User: How can a nanobody grip a helical surface where small and nonpolar side chains lie among charged ones? The target is an NTF2 fold immunity protein domain-containing protein from Pseudomonas entomophila.

Target: MSAVDTLKGFLEAMLAWEVSLNSKKRSSDYKENSDSRDQINKGARKELAAIFDKFLTERAVAGLGKAKMDALGTGRPPEYEQEILADTLTPEGKGMSVETLRDKGLKQRLKYVFVESPEGPRLNELYIFRGEQVGWARRSSV

Starting nanobody: QVQLQESGGGLVQAGGSLRLSCAASGNISSIFLMGWYRQAPGKEREFVAAIFTSGGTLYADSVKGRFTISRDNAKNTVYLQMNSLKPEDTAVYYCASEGRTYWGQGTQVTVSS

A model of the two together, with the target as the first chain:
């Protein structure tokens, strides 16, 4: 599987997770019942753990993944609805990188950096473009 | 290893309905997400719908309100109920799991005008 194909799978899984959790966050159970909120958050973390075990390196799970697991941040419009810029696929470090464009909400240009593994490419680092003067800045969370 | 087997495809007139099934077997305890994709002749395979084992769903905009994904965890089977079918829905429909990792062989859906 290419890094582009892996990224498609990852973004689709994360988007499904995000839309589902967003819907639950708007419910009266989530807003008004701390036991229900805790159970919903526990389920959401379990789902993220399964996604991350499939798509991230161990290093990325401990950093990018942990930050997402702690915050459970979701966007409206959804942040994982991104256009993959397949023509940007290029070698980077010991693997490959590919860029995306988020065209809803705050427009963002992101770079996903993959390394090879026995199970195929795995996400290791994520960057956001800060303009020509600054360039790419490392993200602390997926 | 996960094996996926689609069924339920066929020929139907526009406005009609079909129900697709996808049965999973093999290492099914590791499954967290199943979904449907479709590929029309000369086009790229596109996302249709997905469902978590927990019940959360996602739909492509082109099928929202017409298609419903559901699951029977006891049978390790997901379903795609396709209503108000259009000729544009004509494609080979593929079941996939774990974010495009495992694939079925596909089932043909043909919608005639």
């Amino acid at each position: 599987m290419s890094a582009v194909d892996t990224l498609k799978g990852f973004l689709e899984a994360m988007l499904a997770w995000e839309v589902s959790l967003n819907s639950k966050k708007r419910s009266s159970d989530y807003k008004e019942n701390s036991d229900s909120r805790d159970q919903i958050n526990k389920g959401a973390r379990k789902e993220l753990a399964a996604i991350f075990d499939k798509f991230l390196t161990e290093r990325a799970v401990a950093g990018l993944g942990k930050a997402k697991m702690d915050a459970l941040g979701t966007g409206r419009p959804p942040e994982y609805e991104q256009e993959i810029l397949a023509d940007t696929l290029t070698p980077e470090g010991k693997g490959m990188s590919v860029e995306t464009l988020r065209d809803k909400g705050l427009k963002q240009r992101l770079k996903y950096v993959f390394v090879e593994s026995p199970e195929g490419p795995r996400l290791n680092e994520l960057y956001i473009f800060r303009g020509e003067q600054v360039g790419w800045a490392r993200r602390s969370s997926v | 290893q996960v094996q996926l087997q689609e069924s339920g495809g066929g020929l139907v007139q526009a406005g009609g309905s079909l129900r697709l099934s996808c049965a999973a077997s093999g290492n099914i305890s590791s499954i967290f997400l199943m979904g449907w994709y479709r590929q029309a002749p000369g086009k790229e395979r596109e996302f249709v719908a997905a469902i978590f084992t927990s019940g959360g769903t996602l739909y492509a905009d082109s099928v929202k309100g017409r298609f419903t994904i559901s699951r029977d965890n006891a049978k390790n089977t997901v379903y795609l109920q396709m209503n108000s079918l259009k000729p544009e829905d004509t494609a080979v429909y593929y079941c996939a799991s774990e974010g495009r990792t495992y694939w079925g062989q596909g089932t043909q859906v043909t919608v005639s005008s």

Expert: It must cover nonpolar target residues such as A13, A16 and I51 while accommodating the charges of E12, E47 and K54. All structures and binding effects discussed here are computed, not measured. Numbering runs sequentially along each chain, without an antibody scheme, and each design is compared with the parent, the best design so far.

User: The binder's G56, in CDR2, only grazes target S20. What does G56S do?

Expert: Predicted binding is sharply reduced, with no reliable placement on the target. The loop may need glycine's small size or backbone freedom.

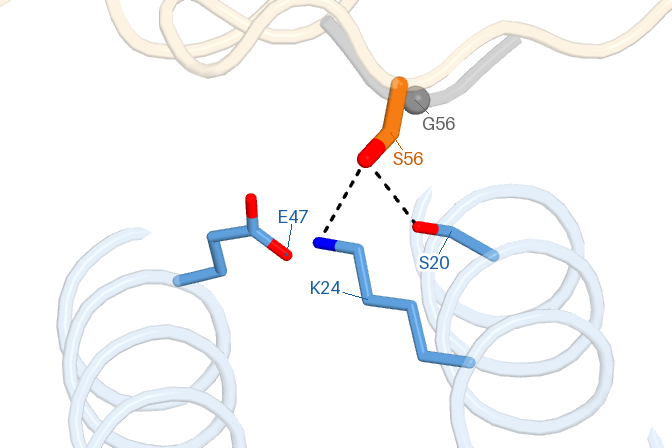
G56S near target S20, K24 and E47, with the old residue gray, the new one orange and the target's residues blue. Only one of the repeated predictions is pictured each time, with dashes for its possible hydrogen bonds; the text follows the consensus of the predictions, so the two can differ.

User: And G99N in CDR3, where glycine brushes target G9 and F55?

Expert: This design is expected to be a much weaker binder. Its position is uncertain, but there may be little room for a side chain against the helix.

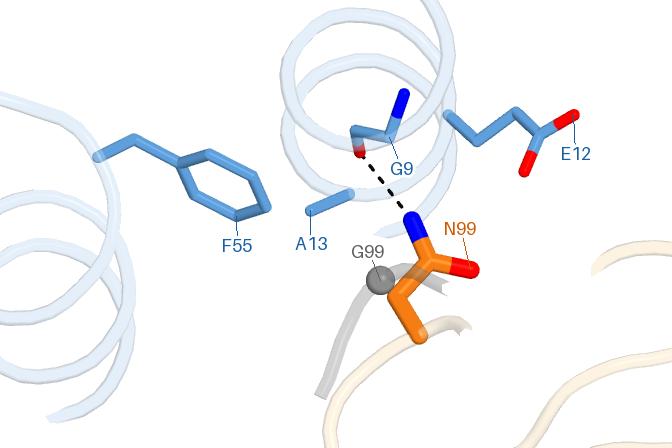
G99N with target G9, E12, A13 and F55.

User: F32 in CDR1 rests against target A50 and I51. How does F32D fare?

Expert: It is predicted to be very damaging, and no convincing complex emerges. Aspartate probably sacrifices hydrophobic packing and brings a charge to a nonpolar patch.

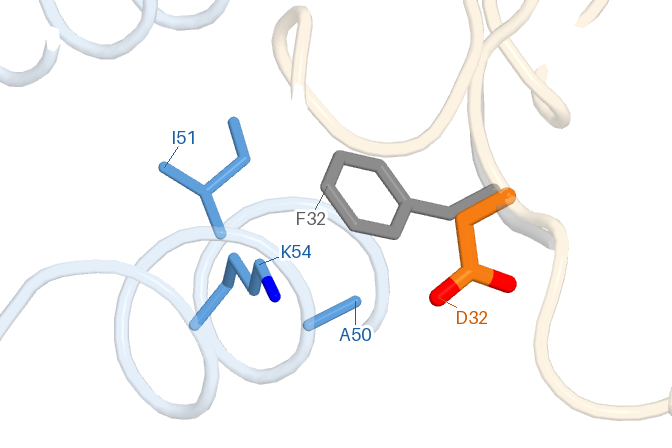
F32D, overlaid on the parent's pose, with target A50, I51 and K54.

User: F52 in CDR2 contacts target A16, W17, E47 and I51. What about F52W?

Expert: The change is predicted to impair binding severely. No dependable arrangement results, perhaps because the larger indole crowds this space.

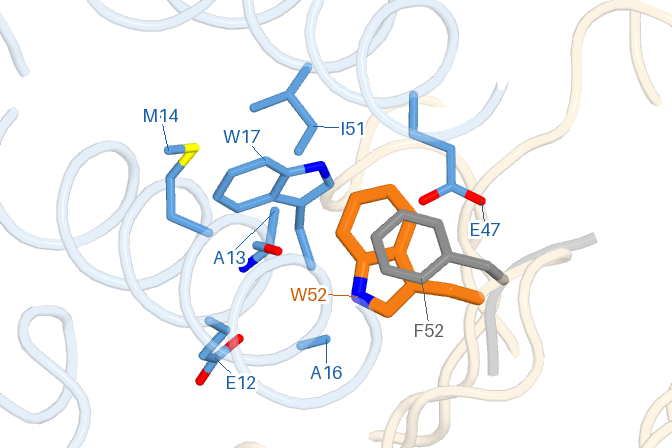
F52W among target residues including A16, W17, E47 and I51.

User: Suppose F32V puts valine where the binder's ring meets target A50 and I51?

Expert: Predicted binding is greatly reduced, leaving the contacts uncertain. Valine is nonpolar but may be too short to cover the patch.

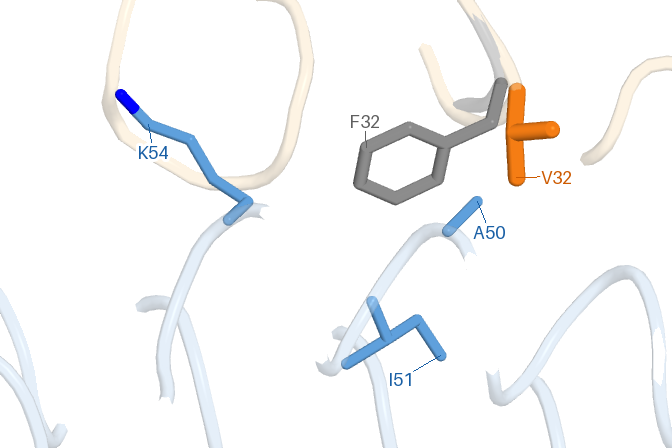
F32V beside target A50, I51 and K54.

User: L58 in CDR2 lies against target L15, A16 and V19. What follows from L58P?

Expert: A far weaker binder is expected, without a trustworthy fit. Proline likely loses leucine's reach, and it may also distort the backbone.

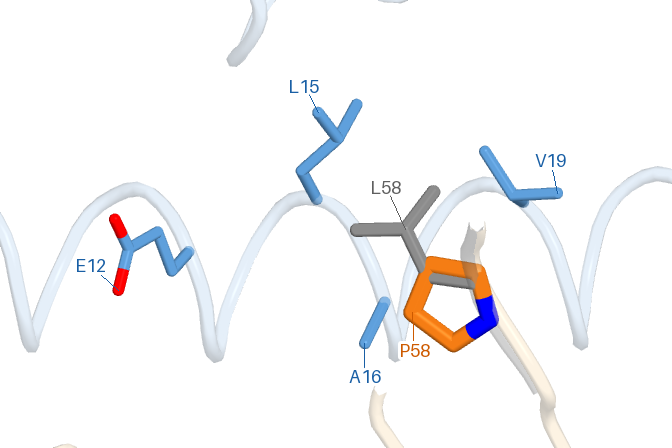
L58P, placed on the parent's pose, with target E12, L15, A16 and V19.

User: E98 in CDR3 makes only glancing contact with target K54 and F55. What does E98D do?

Expert: Predicted binding is improved, and this design becomes the parent. D98 packs against target K54 and forms a salt bridge with it, while binder R100 loses its packing on target E12 but keeps their salt bridge. The shorter side chain plausibly positions the same negative charge better.

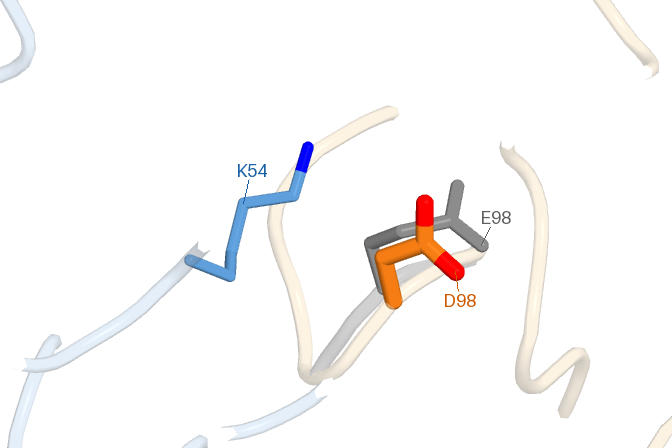
E98D next to target K54.

User: With D98 carried forward, binder L58 touches target L15 and A16. How about L58Q?

Expert: It is predicted to be highly damaging, and the binding mode is unresolved. A polar amide probably suits these nonpolar neighbours poorly.

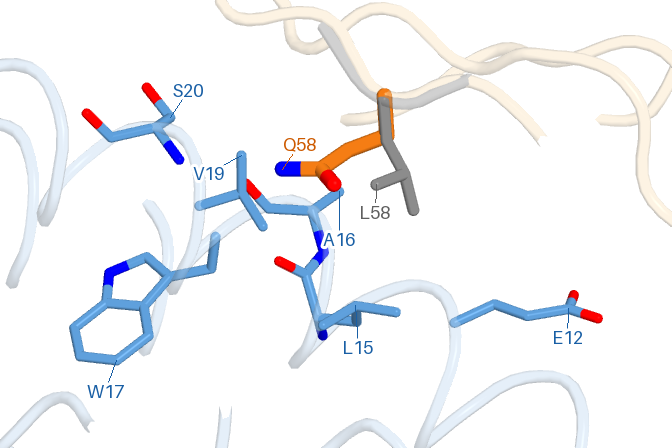
L58Q, superimposed on the parent's pose, with target residues including L15, A16 and V19.

User: What if G99R replaces the binder glycine that skims target G9 and F55?

Expert: Predicted binding is again heavily reduced, with no credible placement. Together with asparagine, arginine suggests that this position needs glycine's compactness or flexibility.

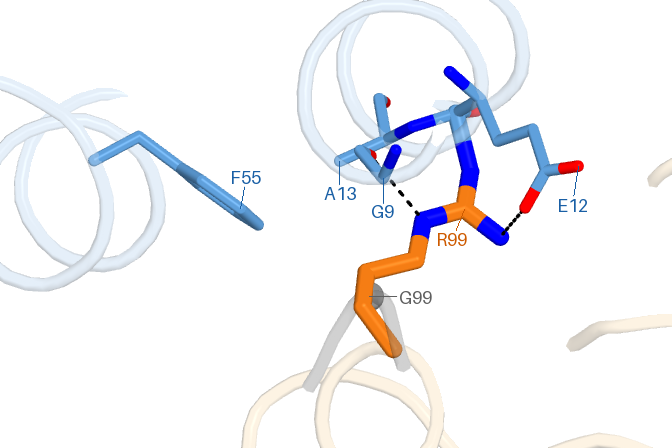
G99R near target G9, E12, A13 and F55.

User: L33 in CDR1 sits on target A13. What happens with L33F?

Expert: The design is expected to be a much weaker binder. Its contacts cannot be trusted, though a rigid ring may be too bulky this close to the helix.

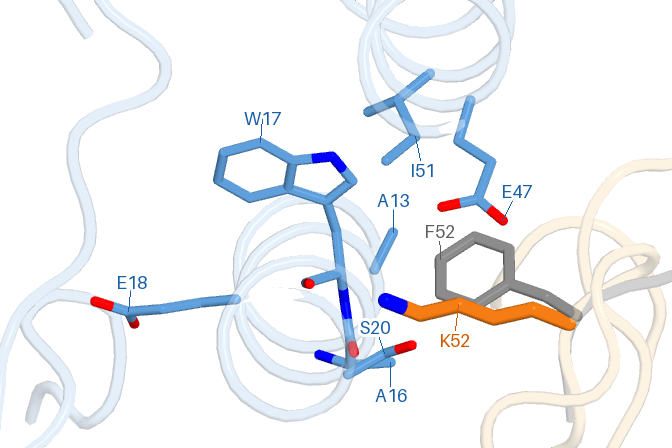
L33F, overlaid on the parent's pose, with target G9 and A13.

User: R100 in CDR3 lies along target K8 and G9 and pairs with E12. And R100K?

Expert: This is predicted to impair binding greatly, leaving no well-defined complex. Charge alone seems insufficient, and arginine's flat guanidinium group, with its several hydrogen-bond donors, may matter.

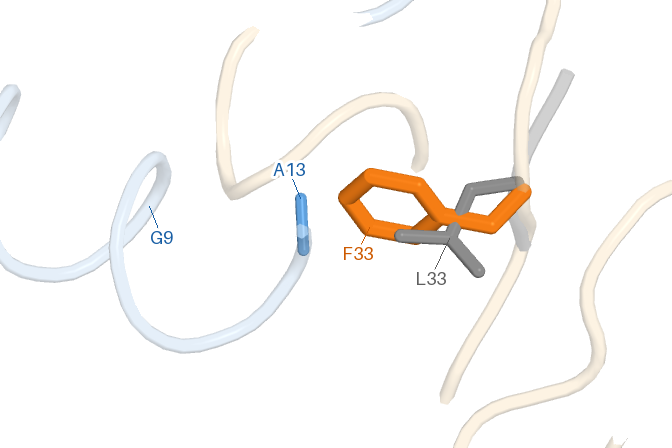
R100K, placed on the parent's pose, with target D5, K8, G9 and E12.

User: In this parent, binder F32 touches target A50, I51 and K54. What does F32Y do?

Expert: It is predicted to be strongly damaging, and the fit becomes uncertain. The ring remains, so the added hydroxyl may lack room or a polar partner.

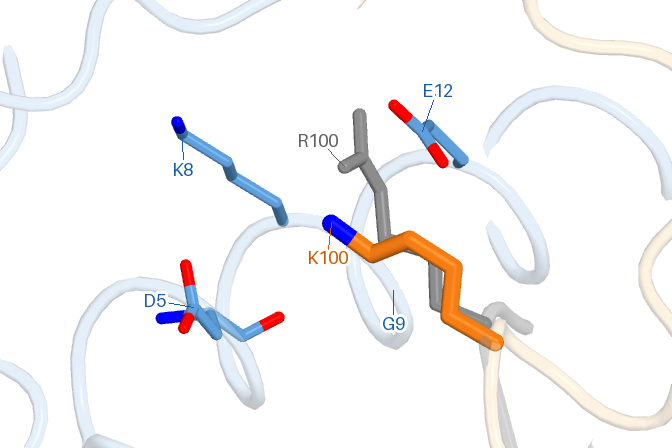
F32Y with target A13, A50, I51, K54 and F55.

User: And F32V, now alongside D98, replacing that ring against target A50, I51 and K54?

Expert: Predicted binding is much reduced here too, with no reliable geometry. Valine's shorter reach remains a plausible cause.

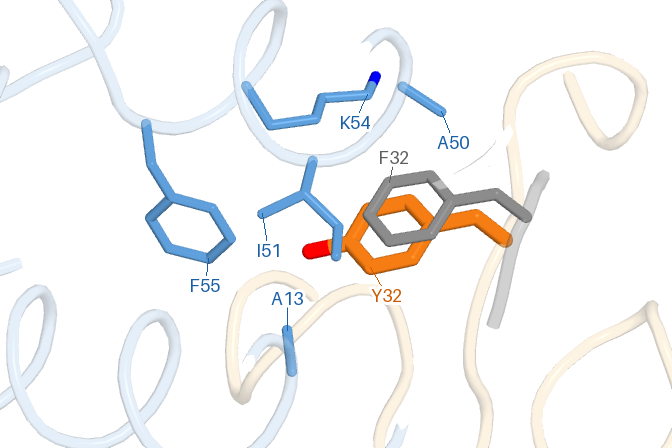
F32V in the D98 parent, beside target A50, I51 and K54.

User: How does L58F fare, where the binder's leucine meets target L15 and A16?

Expert: A far weaker binder is expected, and no clear orientation emerges. Given the proline and glutamine results, leucine's shape seems to matter as well as its hydrophobicity.

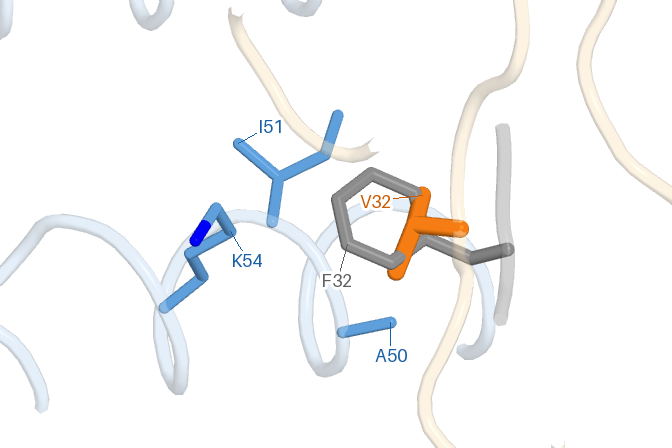
L58F near target E12, L15, A16 and V19.

User: What about F52N, replacing the binder ring that contacts target A16, W17, E47 and I51?

Expert: It is predicted to improve binding greatly, and the change is kept. N52 packs against target A16 and hydrogen-bonds to its backbone. Binder F32 gains packing on target A13 and F55, and binder L33 on target E12, while binder D98 loses its packing on target K54.

Wait-free inference from these contacts is that a compact amide lets the loops settle closer.

User: And F52K, in the parent that still has F52 against target A16, W17, E47 and I51?

Expert: That design comes earlier, between G99R and L33F, and its predicted binding is sharply reduced, with no dependable placement. Long, charged lysine, like bulky tryptophan, may not fit where asparagine does.

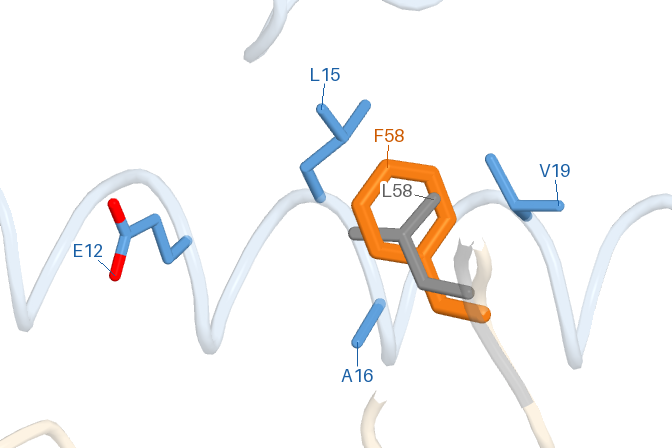
L58F with target E12, L15, A16 and V19.



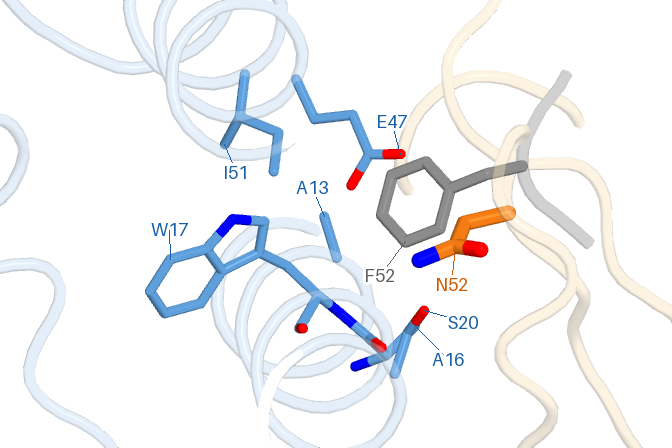
F52N with target A13, A16, W17, S20, E47 and I51.

User: Which design is best overall?

Expert: The one carrying E98D and F52N, which is expected to be a much stronger binder than the starting nanobody.

Final nanobody: QVQLQESGGGLVQAGGSLRLSCAASGNISSIFLMGWYRQAPGKEREFVAAINTSGGTLYADSVKGRFTISRDNAKNTVYLQMNSLKPEDTAVYYCASDGRTYWGQGTQVTVSS

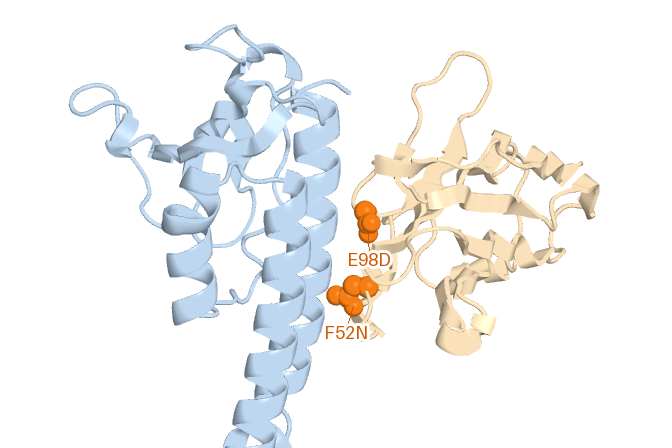
The whole final complex, with the target pale blue, the binder pale orange and the changed side chains N52 and D98 as orange spheres.

User: What does this target want from a binder?

Expert: The predictions favor closely fitted nonpolar side chains supported by well-placed polar ones. Binder F32 covers target A13, A50, I51, K54 and F55, while binder L33 and L58 lie along the target helix from E12 to A16. Target E12 takes a hydrogen bond from binder Y37, a salt bridge from R100 and packing from F47. In CDR2, compact N52 bonds to the target backbone, T53 and S54 bond to target E47, and S54 also reaches target S20. Aspartate is favored over glutamate at binder position 98, although its contact with target K54 is not prominent in the final complex.

The predictions also favor keeping the binder's G56 and G99. They argue against extra bulk at 33, tryptophan or lysine at 52, lysine at 100, and even chemically similar replacements for F32 and L58.